The binder covers a mostly helical surface of a STAS domain-containing protein from Nocardia, where valines, leucines and alanines lie beside a few charged residues. Every structure and outcome here comes from prediction rather than measurement, so real binding may differ.

Target sequence: MTDFRSTSRVSATGATPTCVIAGEIDIRTVEGFRSTLLGALRSGEPAIVDLTRVTFFGVAGLRALVEARDYAAAQQISMWIIGSHCVERLLVVAGLGDDFGIRR

Starting nanobody: QVQLQESGGGLVAAGGSLRLSCAASGNISRIILMGWYRQAPGKERELVASIFRAGVTDYADSVKGRFTISRDNAKNTVYLAMASLKPEDTAVYYCAAVSLDGSGDGLGGVSDVDYWGQGTQVTVSS

Co-folded model of the target and the binder:
Amino acid sequence: MTDFRSTSRVSATGATPTCVIAGEIDIRTVEGFRSTLLGALRSGEPAIVDLTRVTFFGVAGLRALVEARDYAAAQQISMWIIGSHCVERLLVVAGLGDDFGIRR
Amino acid sequence: QVQLQESGGGLVAAGGSLRLSCAASGNISRIILMGWYRQAPGKERELVASIFRAGVTDYADSVKGRFTISRDNAKNTVYLAMASLKPEDTAVYYCAAVSLDGSGDGLGGVSDVDYWGQGTQVTVSS
């Protein structure tokens, strides 16, 4: 059973908009995850990607996140991540713990 | 453009030990996971052990407690220390690497592997 959800929240006045993603990010859901990430960046505005409700995060998700970071860098868009334990753990074990602007 | 070269295979009596080595060269900066797979005659290639760039390891149930994967970052080499070998461990052992530039399933199957070595034979006699 695939369980993936996303929502966008406009933060308080002047704050960076937040893209909230929940559920499991694996090969079955990664296309949705990738599209959501790139969609959050297409406005050209800085984005916060809230992954705190992500309960599984595999290598497919990691590749999509790196793709989004590379896209953001190429477009000069600032992107920050708020990670869950599983997301942050995979970033650390892959040697990418310092490669993302992780907040809080 | 990553090359993987295995060594250390051979013939060993049951209960014995071997250490396999896999030296990685080329554009290795995007490799995040390396590991060992094995393929016995007439069987499918299966994951034996894996190690992330940061050193976290995982093992197949059939080898836990007997095999140890480790990494020498200075030499870009991954090792598989195999102890208490059984005839069932007889197989060709393949070094494997997963890259950030890959497009596999991401769930640890053979299709997730971006680079393979040529294989080294391990034969355990009873």

Numbering is sequential along each chain, not by an antibody scheme. Initially, the binder's CDR1 meets target V59 and A94, CDR2 lies against target V93, and CDR3 surrounds target R63. Each mutant is compared with the parent sequence, the best design so far.

## Mutant 1

I32D, R53F, L100D and L107M are expected to reduce affinity sharply. In the parent sequence, I32 rests on target V59 and A94, R53 on A94, and L100 on L62 and L96, while L107 grazes target I27. The mutant has no reliable pose, plausibly because two carboxylates now face nonpolar surface.

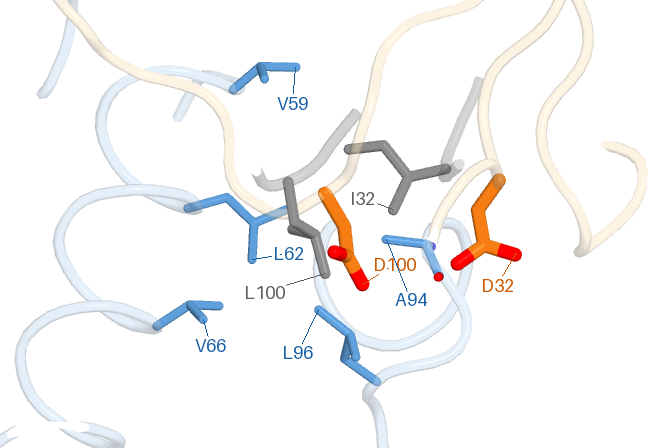
L100D and I32D are overlaid on the earlier pose near target V59, L62, A94 and L96, with old side chains gray, new ones orange and target residues blue. Throughout, dashed lines are the polar contacts of just the one model drawn; only those that persist from model to model count as bonds in the text.

## Mutant 2

With G102E and G106V, predicted binding is much weaker. The G102 backbone normally hydrogen-bonds to target R63, and G106 brushes target V59. Placement becomes uncertain, perhaps because the loop needs conformations that glycine adopts most easily.

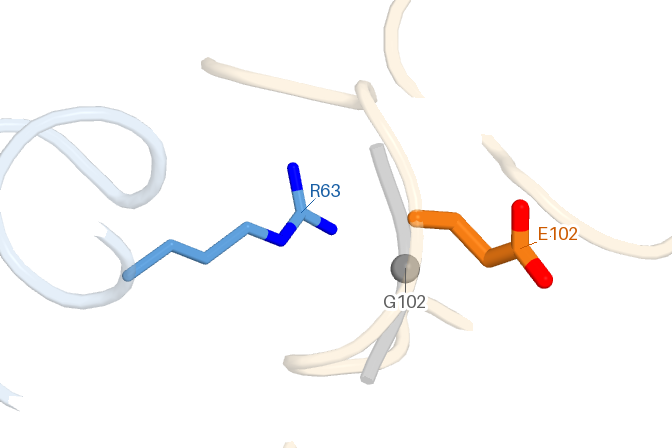
G102E is shown beside target R63.

## Mutant 3

F52A with G104M gives a poorer predicted binder. Alanine removes the ring covering target L90 and V93, while methionine replaces a glycine whose backbone bonds to target R63. Either could explain why no convincing complex emerges.

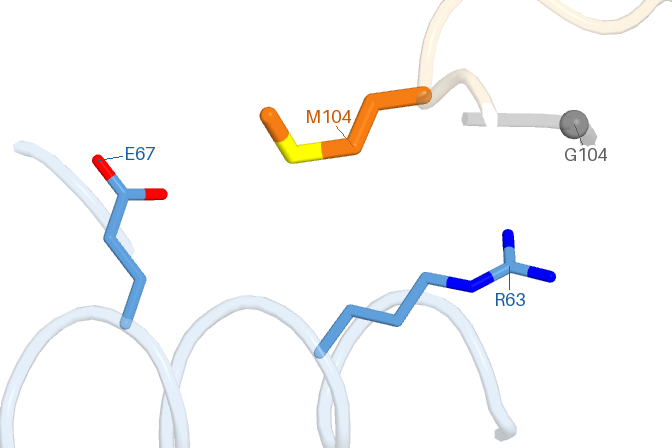
G104M is overlaid on the earlier pose near target R63 and E67.

## Mutant 4

V98L and D105L are expected to enhance affinity. V98 only skims target V59 and R63, whereas L98 packs against V59. D105 hardly reaches target A60, whereas L105 settles on target I27. Added nonpolar contact probably helps, though the two contributions cannot be separated. Both mutations enter the parent sequence.

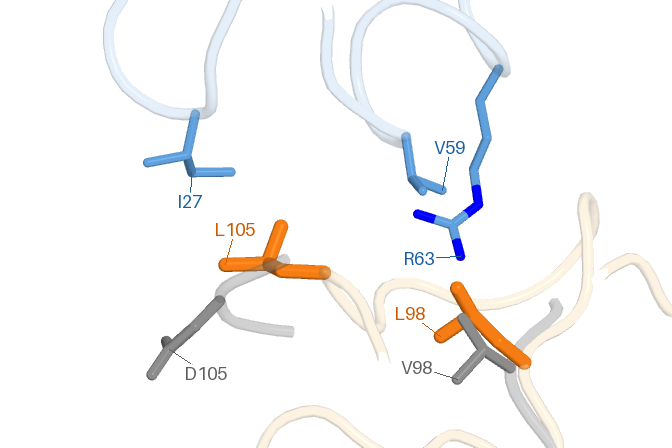
D105L and V98L appear near target I27, V59 and R63, with the old binder overlaid on the new pose.

## Mutant 5

L105G and D114P are predicted to be severely damaging. They remove both the leucine on target I27 and the salt bridge to target R63, and no dependable pose remains. Proline may also distort the base of CDR3.

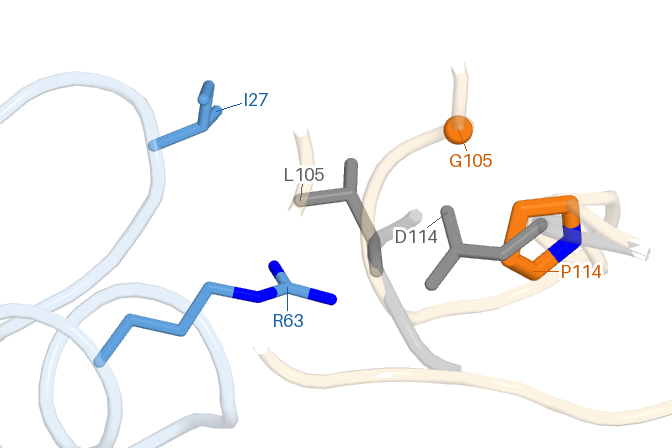
L105G and D114P are overlaid on the earlier pose near target I27 and R63.

## Mutant 6

Predicted binding is weaker with L105D and G106S. The restored aspartate still lies against target I27 and adds hydrogen bonds to the backbone of target V59 and A60. Binder position 106 has no lasting contact before or after. The new bonds may not repay the cost of stripping water from a carboxylate.

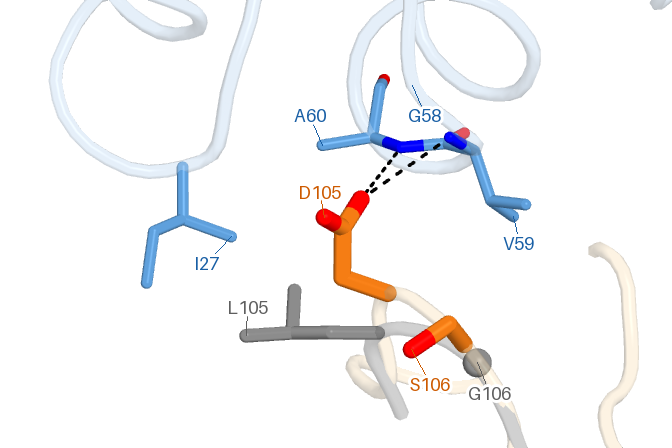
L105D and G106S are shown with target I27, V59 and A60.

## Mutant 7

I32K and S99T make a much poorer predicted binder. Lysine brings charge to where I32 meets target V59 and A94, and threonine adds a branch beside the backbone bond from S99 to target R63. Either might account for the unresolved pose.

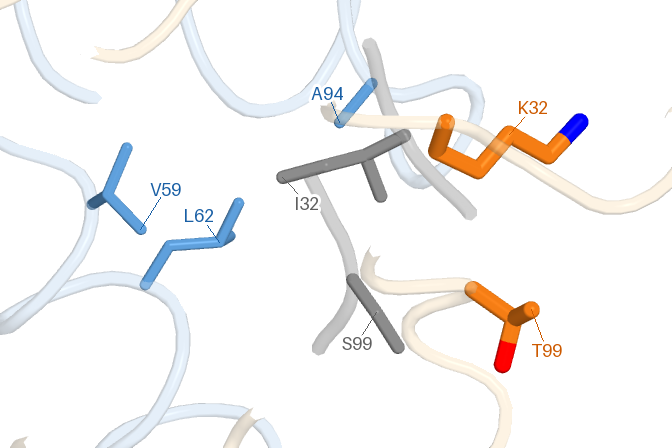
I32K and S99T appear near target V59, L62 and A94.

## Mutant 8

S103Y and D114F are expected to reduce affinity greatly. S103 only grazes target R63, but D114 pairs with its charge, which phenylalanine cannot do. The binder cannot be placed reliably, and I suspect the missing salt bridge, although tyrosine could also crowd the loop.

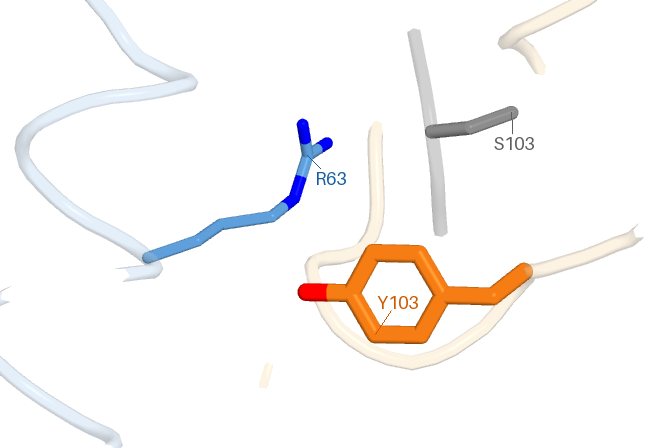
S103Y is overlaid on the earlier pose beside target R63.

## Mutant 9

R53L with S99N is predicted to be highly damaging. In the parent sequence, R53 leans on target A94 and the S99 backbone bonds to target R63. The new residues could in principle do both, so these contacts do not explain the loss of a defined pose.

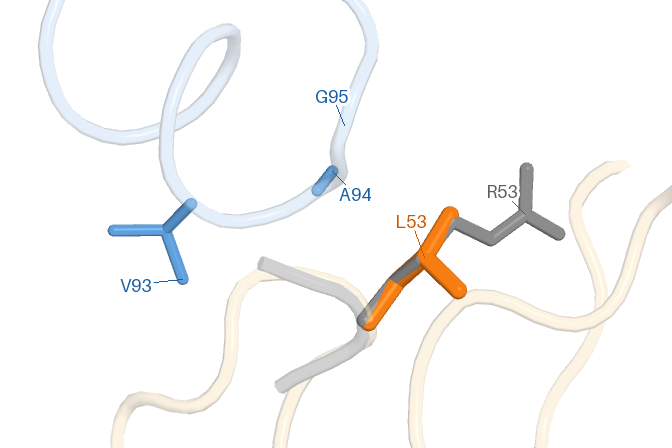
R53L is shown with target V93, A94 and G95.

## Mutant 10

I32E and L98F leave predicted binding far weaker. Both original side chains sit on target V59, with I32 also reaching A94, and the mutant finds no trustworthy pose. Glutamate may be too polar for this patch, or phenylalanine too bulky.

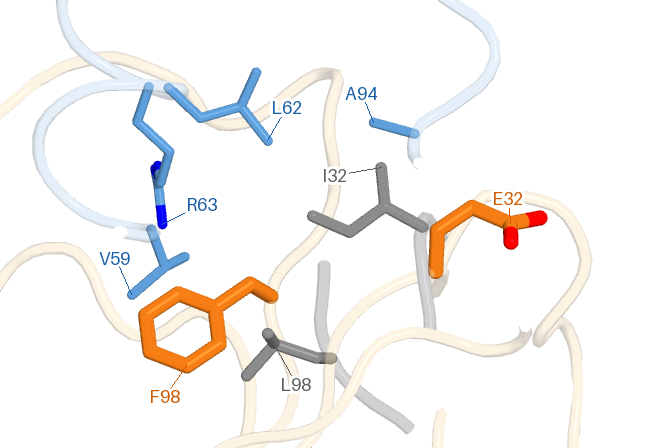
I32E and L98F appear near target V59, L62, R63 and A94.

## Mutant 11

L98I and G104F yield a far poorer predicted binder. Isoleucine shifts the branch point of the side chain on target V59, while phenylalanine adds a ring where the backbone approaches target R63. The docking is uncertain, possibly through crowding of CDR3.

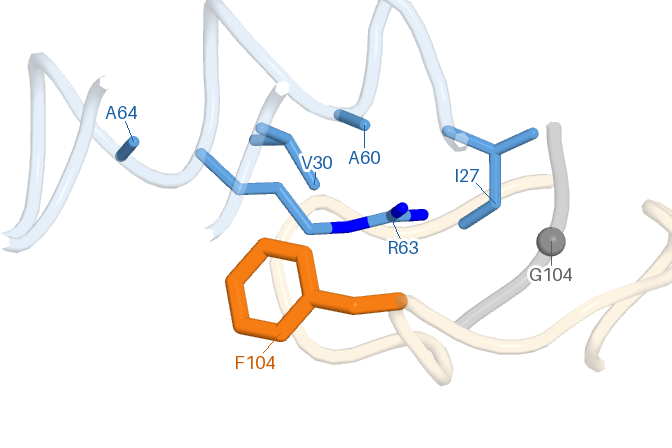
G104F is overlaid on the earlier pose near target I27, A60 and R63.

## Mutant 12

Together, R30G, F52Y, G108F and S111G are expected to reduce affinity substantially. R30 lies near the like charge of target R69, F52 rests on target V93, and the other two lack consistent contacts. No clear pose survives, so altered loop shape or the tyrosine hydroxyl may outweigh any relief of repulsion.

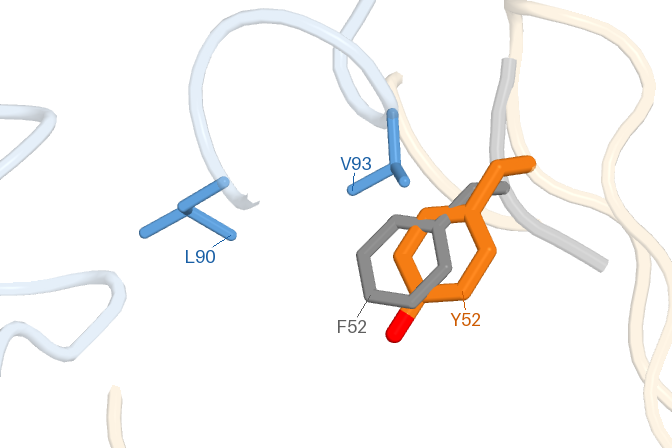
F52Y is shown beside target L90 and V93.

## Mutant 13

G102E and S103L are predicted to be very damaging. G102 bonds to target R63 through its backbone, and S103 lightly touches the same arginine. As in mutant 2, G102E accompanies an unreliable pose, suggesting that glycine matters more here than a complementary charge.

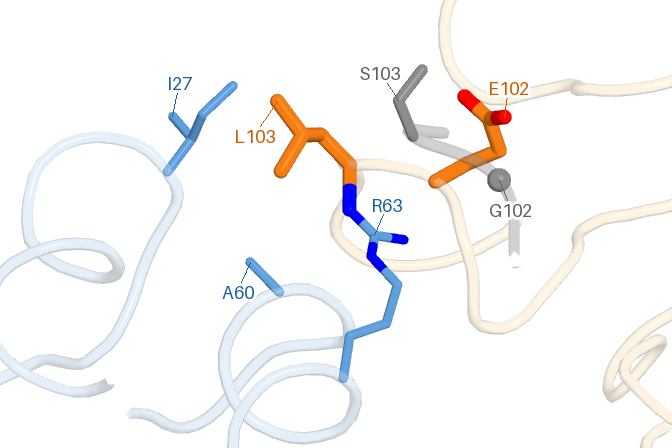
S103L and G102E appear near target I27, A60 and R63.

## Mutant 14

Predicted binding is much weaker with F52I and G104D. The ring on target V93 goes, as does a glycine bonded to target R63, and the complex is poorly defined. Every replacement of G104 fares badly, though always alongside another mutation.

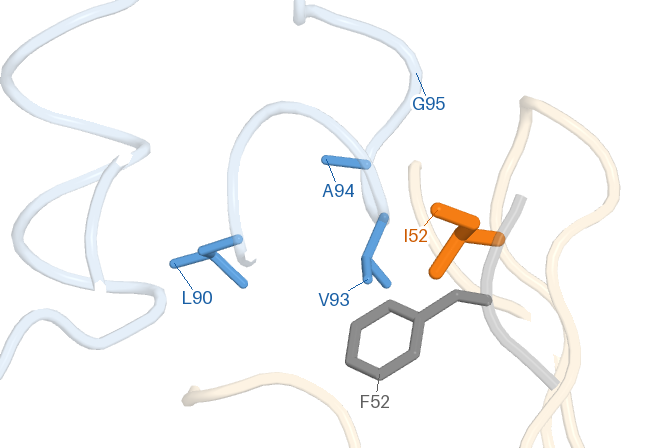
F52I is shown with target L90, V93 and A94.

## Mutant 15

R53K and S99R are expected to reduce affinity markedly. Lysine is a conservative change at the contact with target A94. Arginine, however, adds positive charge where the S99 backbone bonds to target R63, and repulsion could explain why no credible pose results.

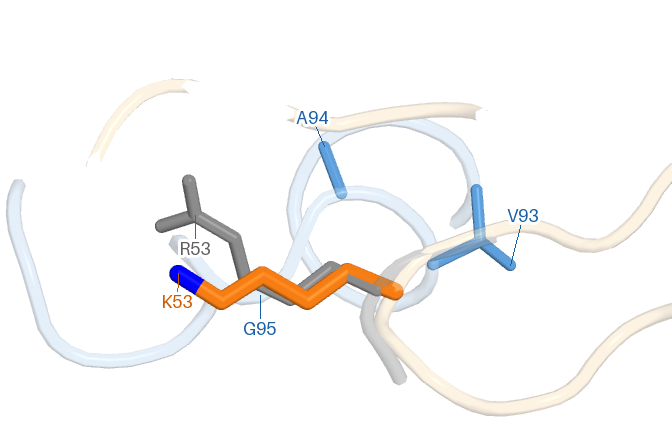
R53K appears beside target V93, A94 and G95.

## Mutant 16

F52W with G106S is predicted to be advantageous. In the parent sequence F52 contacts only target V93, whereas the larger indole spans L90 and V93. Binder position 106 still has no steady partner, and L98 loses its packing on target V59. Broader aromatic coverage is the likelier cause, although it is not tested alone. Both mutations are carried forward.

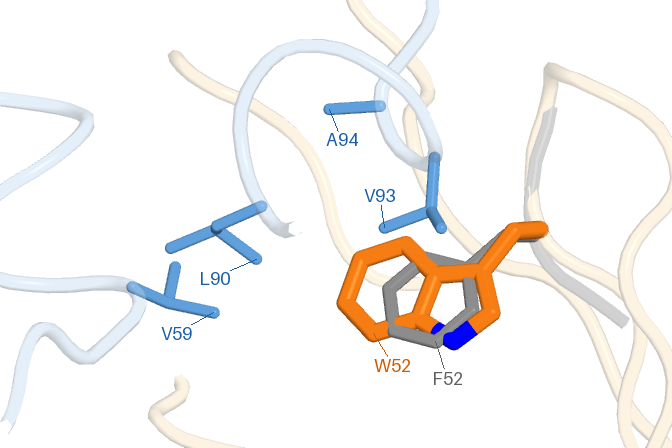
F52W is shown with target L90, V93 and A94.

## Mutant 17

R30K and S99L give a poorer predicted binder. K30 escapes the like charge of target R69 but makes no stable contact, and L99 keeps the backbone bond to target R63. Binder I32 slips off target V59, which may be the real cost.

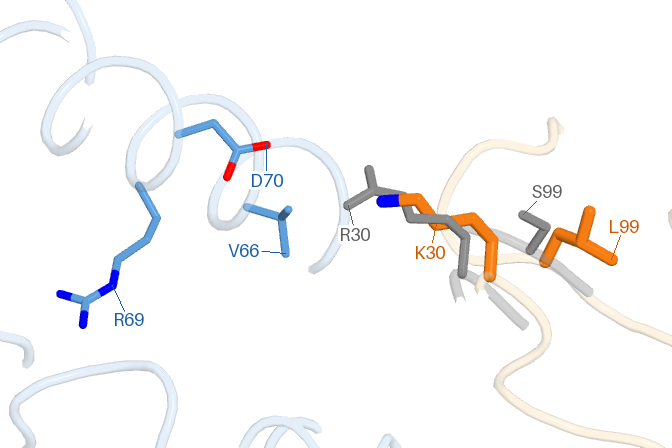
R30K and S99L appear with target V66, R69 and D70.

## Mutant 18

With L100M and S103N, predicted binding is weaker. L100 sits against target L62 and L96, while methionine keeps L62 and trades L96 for R63 and V66. Both bond to R63 through the backbone, and N103 grazes it as serine does. Binder I32 again loses target V59, so the shifted packing may fit less well overall.

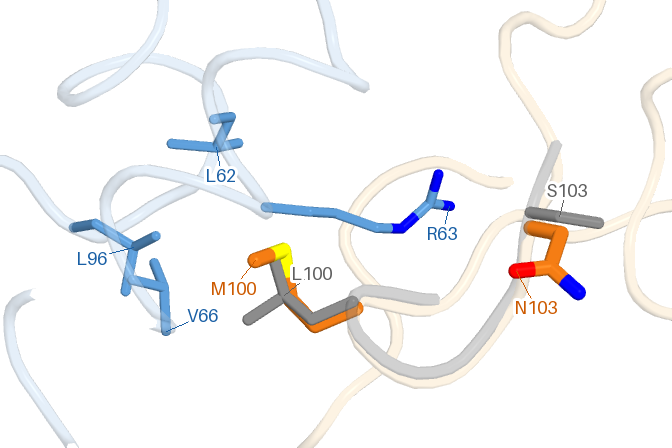
L100M and S103N are shown with target L62, R63, V66 and L96.

## Mutant 19

I28V, M34T, R53K and V110T are expected to enhance affinity. K53 preserves arginine's packing on target A94 and its backbone hydrogen bond with target V93. The other positions have no persistent target contact before or after, so the contacts do not explain the gain. It does suggest that S99R is the liability in mutant 15. All four mutations are kept.

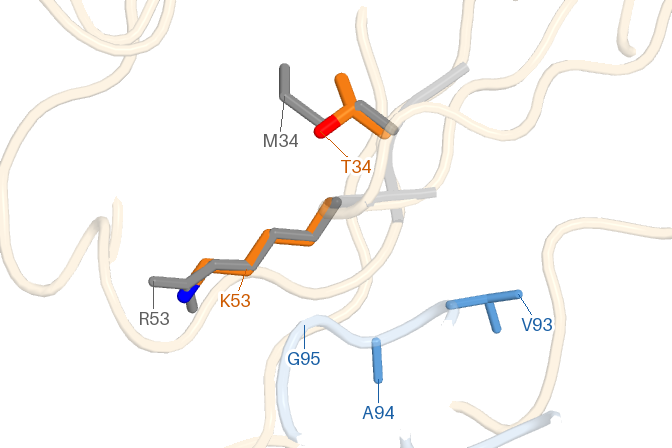
R53K and M34T appear with target V93, A94 and G95.

## The final design

Mutant 19 is the best overall, a far better predicted binder than the start, with a confidently modelled interface. It carries I28V, M34T, F52W, R53K, V98L, D105L, G106S and V110T.

Final sequence: QVQLQESGGGLVAAGGSLRLSCAASGNVSRIILTGWYRQAPGKERELVASIWKAGVTDYADSVKGRFTISRDNAKNTVYLAMASLKPEDTAVYYCAALSLDGSGLSLGGTSDVDYWGQGTQVTVSS

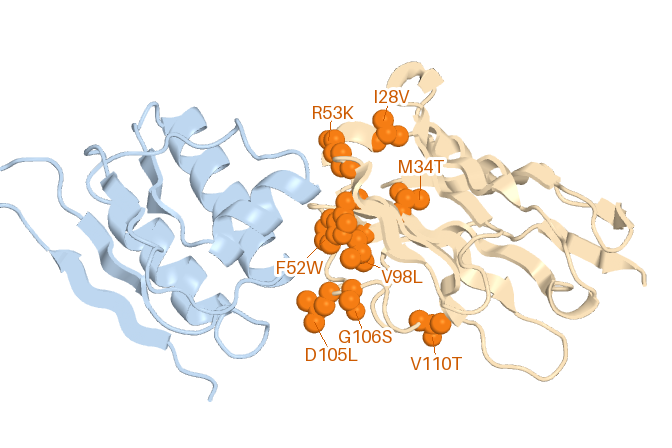
The final complex shows the target in pale blue, the binder in pale orange and side chains changed from the start as orange spheres.

## What this target wants

The predictions favor nonpolar side chains on the target's aliphatic surface: binder I32 on V59 and A94, L100 on L62, V66 and L96, and L105 on I27. In CDR2 they favor a broad aromatic, W52, over target L90 and V93. Binder A54 and V56 also cover V93, while the backbones of K53 and A54 hydrogen-bond to its main chain.

Target R63 is the polar anchor, held by the backbones of binder S99, G102 and G104 and a salt bridge from D114. Small residues in that loop and an acid at 114 appear to suit it. Binder R30 pairs with target D70 despite the nearby R69.

The predictions argue against charge at binder positions 32 and 100, bulk at 99, 102 and 104, and loss of the ring at 52 or the acid at 114. Because every mutant combines mutations, each of these preferences remains an inference.